The target was an S-layer homology domain-containing protein from Paenibacillus.

Target sequence: MLVRAFDLRDDGTPLNWNDVKETDWHYTVIAAAKQAGLVQGTGKDRFEPNRPITRQEMAVMAAKALGAFTSTPAAANAESVLVRFKDREAIASYAAKAVAMLAQAGIVKGTGSGLFYPKGEGNRAQAAVIDWNIVQKKE

Starting nanobody (VHH), numbered sequentially along the chain: DVQLQESGGGLVQAGGSLRLSCAASGSVLSFAAMGWWRQAPGKEREFVARILRDGRIKLADSVKGRFTISIDSAENTLALQMNRLKPEDTAVYYCFAFVGDLYWGQGTQVTVSS

All structures and effects on binding were computed, by modelling each complex and comparing the predicted interfaces, and none was measured.

The first step made two changes in the binder's CDR3, D101K/L102N. Per the model, binding fell sharply relative to the template, the best design so far and at this point the starting one. Binder D101 had formed a salt bridge with K64, on a target helix, and L102 had rested against the same lysine. The variant could not be placed reliably on the target. A lysine facing K64 probably replaced attraction with repulsion, while asparagine offered less nonpolar surface than leucine, but the two effects could not be separated.

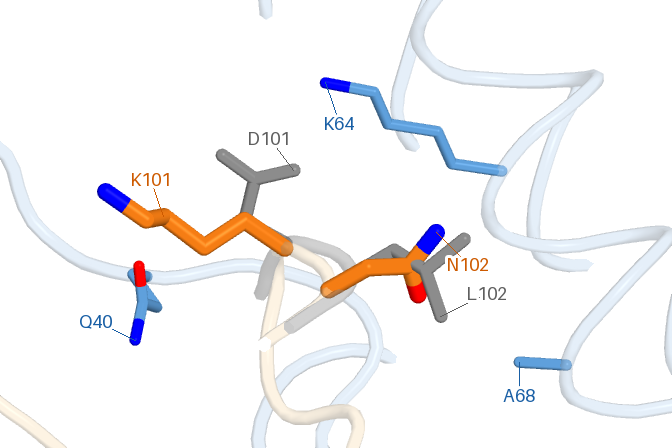
D101K/L102N with target Q40, K64 and A68, showing old side chains in gray, new ones in orange and target residues in blue. Here and below, any dashes link polar atoms that lie close in one sampled model; the discussion ignores those that don't recur across predictions.

With R56S/V99N applied, binding was presumably much reduced. In the template, R56 of CDR2 lay near the like-charged target K138, and the backbone of V99 in CDR3 was hydrogen-bonded to target Q40. No dependable binding mode emerged for the variant. Removing a repulsion should have helped and a backbone bond needs no particular side chain, so the contacts did not explain the loss.

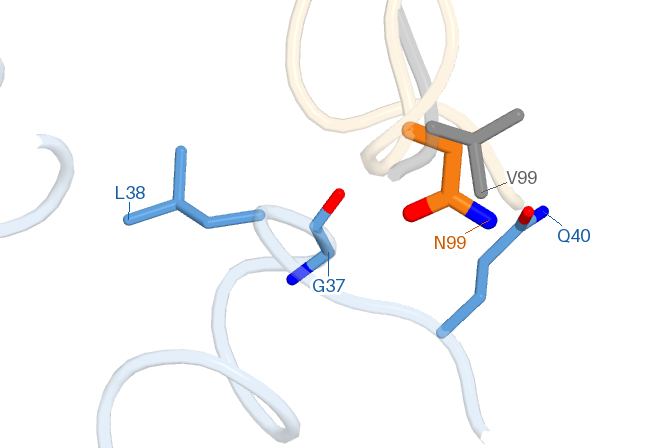
V99N, laid onto the template's pose, with target G37, L38 and Q40.

Benchmarked against the template, the A33H/G100H variant ranked far lower for predicted binding. A33 of CDR1 had lain against target F69, and G100 of CDR3 had shared a backbone-to-backbone hydrogen bond with G37 in a target loop. The model found no convincing arrangement for the new complex. Both changes put a ring where a very small residue had approached the target closely, so crowding at either site was a plausible cause.

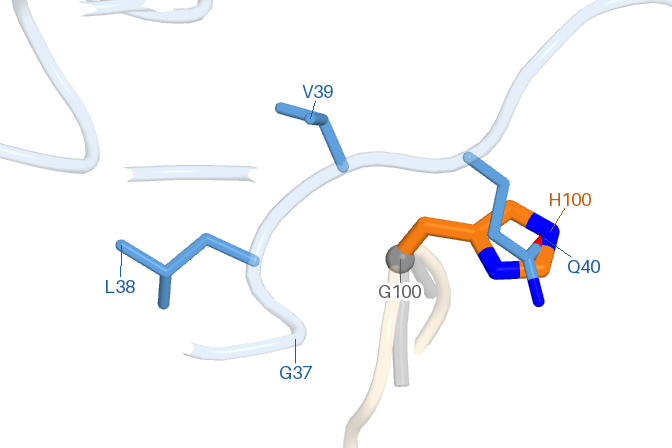
G100H, laid onto the template's pose, with target G37, L38, V39 and Q40.

Once A32L was introduced, the nanobody was predicted to be a much weaker binder. The CDR1 alanine had fitted against target G37 and F69, whereas with leucine the binder's position became uncertain. Since both side chains are nonpolar, size was the likely problem: this spot appeared to have room for a methyl group but not for a longer, branched chain.

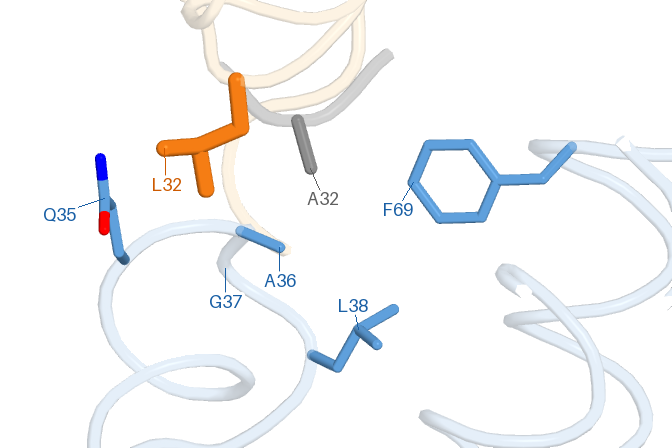
A32L with target Q35, A36, G37, L38 and F69.

Judged against the template, the V99R variant's modelled hold on the target was neither firmer nor looser, and the change was not kept. The backbone hydrogen bond from this CDR3 position to target Q40 was gone, and the arginine only grazed G37 and Q40. Tolerance of a long, charged residue suggested that the side chain was not tightly enclosed and that the Q40 bond was dispensable.

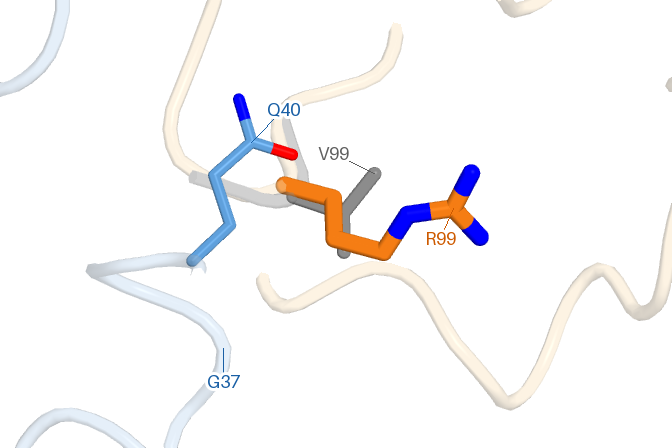
V99R with target G37 and Q40.

Per the model, binding after L102G moved steeply downward. The CDR3 leucine had leaned on target K64, and the glycine variant had no well-defined placement. A lysine has a hydrocarbon stem beneath its charged tip, which a leucine can cover. Glycine probably gave up that contact and may also have loosened the loop carrying D101.

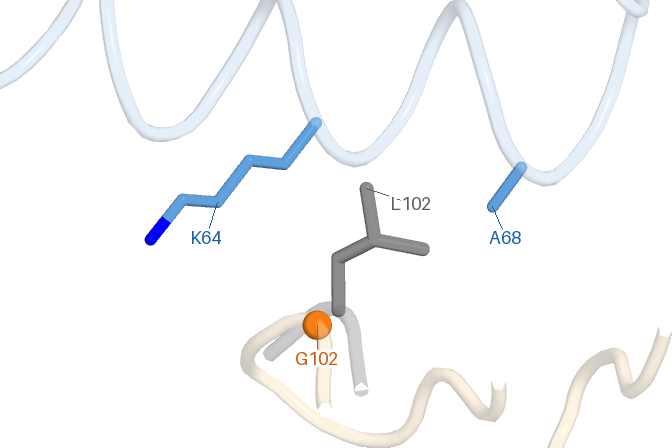
L102G with target K64 and A68.

With G100P applied, predicted binding was greatly reduced. The template's backbone bond between binder G100 and target G37 gave way to a complex that could not be modelled with confidence. Proline has no amide hydrogen and restricts the backbone's angles, and either property could have spoiled the close pairing of CDR3 with the target loop.

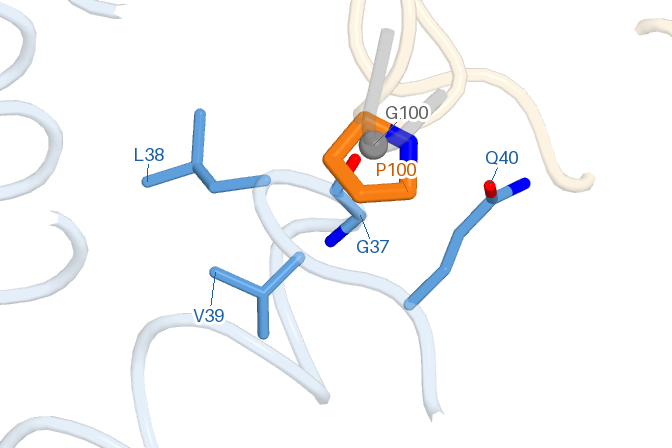
G100P, laid onto the template's pose, with target G37, L38, V39 and Q40.

Benchmarked against the template, G100R/L102I also came out far lower in computed binding. It altered the CDR3 residues that paired with the backbone of target G37 and covered target K64, and it yielded no trustworthy pose. Arginine may have been too large for position 100, and isoleucine, which branches nearer the backbone than leucine, may have fitted poorly at 102. Neither change was tested alone.

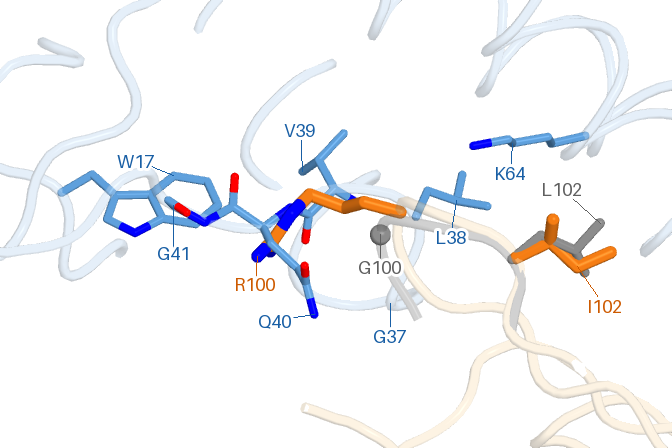
G100R/L102I, laid onto the template's pose, with target W17, G37, L38, V39, Q40, G41 and K64.

Once R53G was introduced, the design became a weaker binder in the prediction, although the drop was less severe than the earlier ones. R53 of CDR2 had donated a hydrogen bond to the backbone of target Q35 and lain against A36, both in a helix. With glycine, the binding mode was unresolved. The arginine's reach and polar tip therefore seemed to provide a useful anchor.

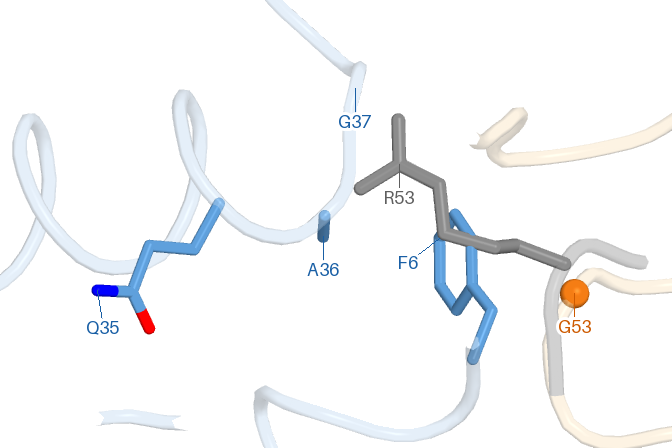
R53G with target F6, Q35, A36 and G37.

Judged against the template, the K58E variant's predicted hold was much firmer, and it became the new template. K58 of CDR2 had contacted target S71 and formed a salt bridge with E139, whereas the glutamate merely brushed F69. That local exchange did not account for the gain, but new contacts appeared elsewhere. Binder framework residue W37 formed a hydrogen bond to the backbone of target G67, and R50 of CDR2 both touched A68 and bonded to its backbone. The charge reversal may have let the binder settle more closely on this helix, which apparently outweighed the lost salt bridge.

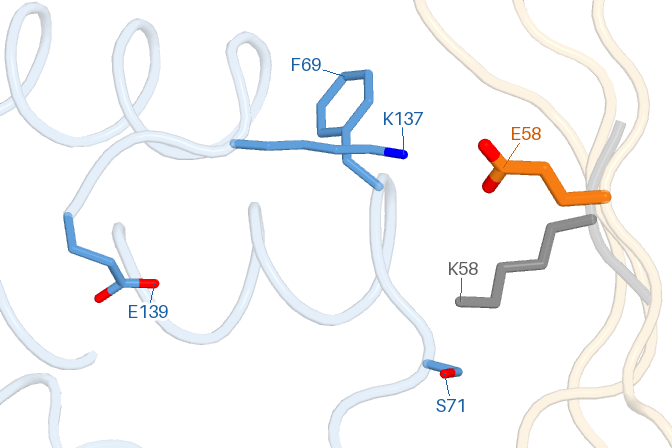
K58E with target F69, S71, K137 and E139.

Per the model, binding after L52R moved upward, and the change was carried forward alongside K58E. The CDR2 leucine had made only nonpolar contact with target F69. Arginine retained contact with that residue and added a hydrogen bond to its backbone. The gain probably came from pairing a long aliphatic stem with a tip able to donate to a backbone carbonyl, as binder R50 already did nearby.

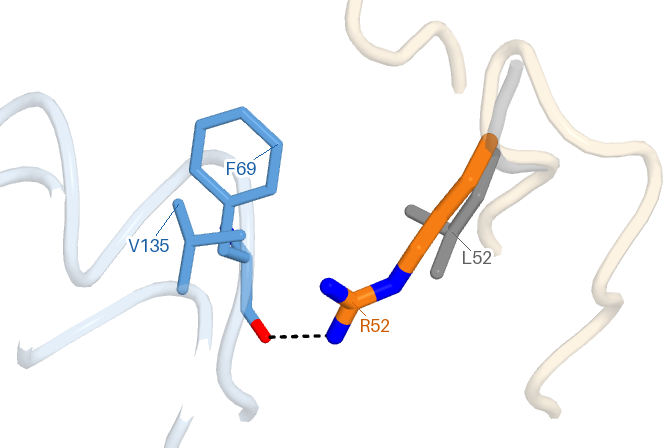
L52R with target F69 and V135.

With F98G/D101Y applied, binding was expected to be severely reduced. F98 of CDR3 had sat among target L38, K64, A68 and F69, and D101 had supplied the salt bridge to K64. The variant lacked a credible docked position. Glycine presumably left a largely hydrophobic patch uncovered, and tyrosine could not complement the lysine's charge, though the share of each change remained unknown.

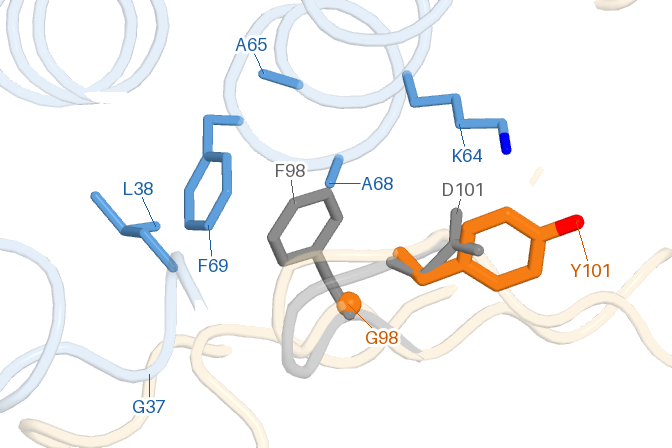
F98G/D101Y, laid onto the template's pose, with target G37, L38, K64, A65, A68 and F69.

Benchmarked against the template, the V99L/G100A variant ranked higher for predicted binding, and both CDR3 changes were adopted. Position 99 lost its backbone bond to target Q40, and the leucine lay against G37 instead. A100 preserved the backbone pairing with G37 and gained contacts with V39 and Q40. The pair thus appeared to trade a hydrogen bond for a closer fit along the target loop, although this step alone could not credit either change.

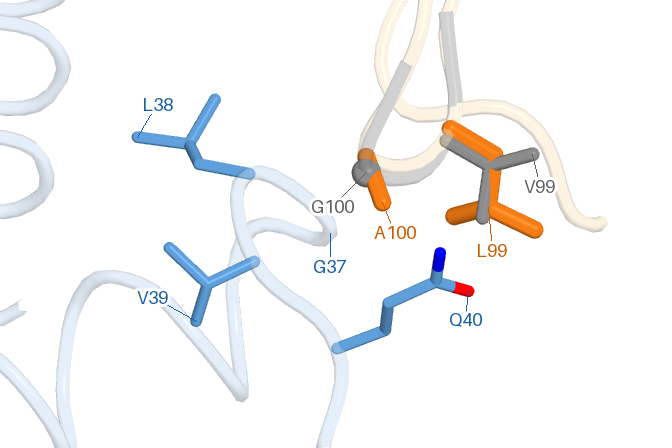
V99L/G100A with target G37, L38, V39 and Q40.

Once the reversion A100G was introduced, with L99 left in place, the nanobody was modelled as a weaker binder, so the alanine stayed. Glycine kept the backbone bond to target G37 but lost the contacts with V39 and Q40. The backbone of binder L99 regained the bond to Q40, which evidently did not compensate. This isolated a benefit of the alanine, whose methyl group probably filled a small space without disturbing the backbone pairing.

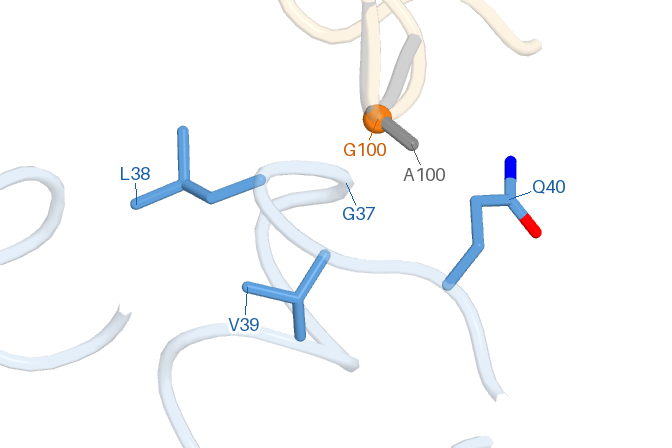
A100G with target G37, L38, V39 and Q40.

Judged against the template, the L102Y variant's computed hold was far looser. The leucine had still been in contact with target K64, and with tyrosine the model could not settle on a complex. Both removing this CDR3 side chain and enlarging it had now been costly, which suggested a need for leucine's particular size and shape.

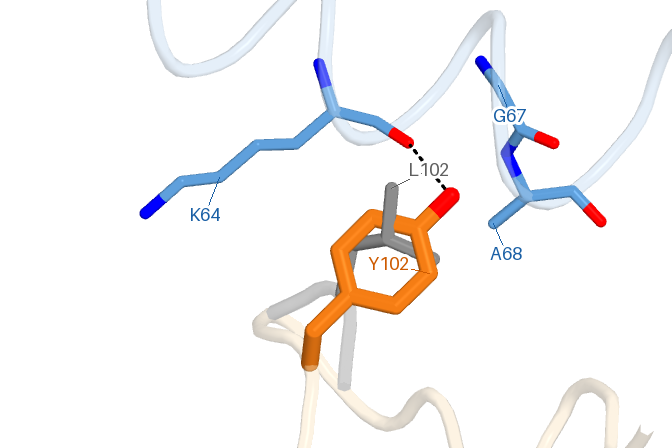
L102Y with target K64, G67 and A68.

Per the model, binding after F96Y moved neither up nor down, and the template was retained. The phenylalanine at the base of CDR3 had touched target A68. Tyrosine kept that contact and added a hydrogen bond to the A68 backbone. The bond may only have repaid the cost of taking the hydroxyl group out of water.

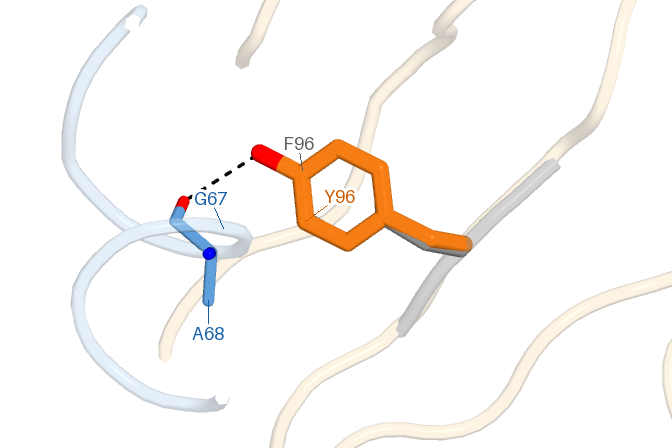
F96Y with target G67 and A68.

The best design overall carried L52R/K58E/V99L/G100A. Its predicted binding was far better than that of the starting nanobody, and its interface was modelled with confidence.

Final sequence: DVQLQESGGGLVQAGGSLRLSCAASGSVLSFAAMGWWRQAPGKEREFVARIRRDGRIELADSVKGRFTISIDSAENTLALQMNRLKPEDTAVYYCFAFLADLYWGQGTQVTVSS

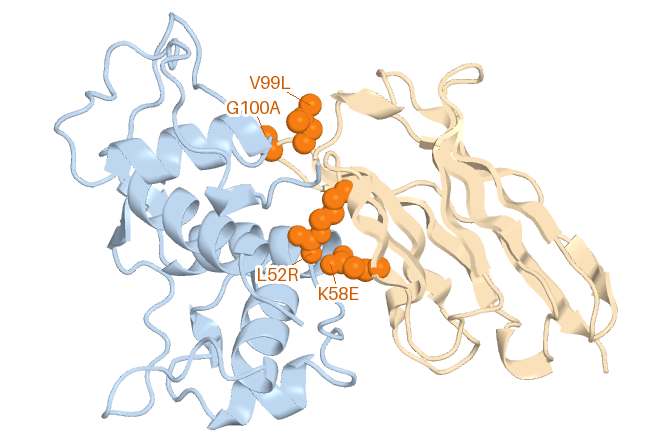
The whole final complex, with the target in pale blue, the binder in pale orange and side chains that differ from the start as orange spheres.

Taken together, the predictions favored a binder that covered the target's helical K64–F69 stretch and the neighboring G37–Q40 loop. Aromatic residues occupied the nonpolar surface, with binder F98 against target L38, K64, A68 and F69, and either phenylalanine or tyrosine at 96 against A68. Around them, long hydrogen-bond donors suited the exposed target backbone: binder W37 reached G67, R50 reached A68, F69 and T70, R52 reached F69, and R53 reached Q35. Target K64 was best served by leucine at 102 together with aspartate at 101, although the aspartate was never changed alone.

Where the chains came closest, the predictions favored small residues, namely alanine at binder positions 32 and 100 and probably at 33. Position 99 was more permissive, accepting valine, leucine or arginine. At 58, glutamate was strongly preferred to lysine despite the loss of a salt bridge to target E139. The changes to avoid were added bulk at 32, proline at 100, and glycine or tyrosine at 102, along with glycine at 53. On the evidence of paired changes only, the predictions also argued against large residues at 33 or 100, removal of the F98 ring, loss of the negative charge facing target K64, and the R56S/V99N combination.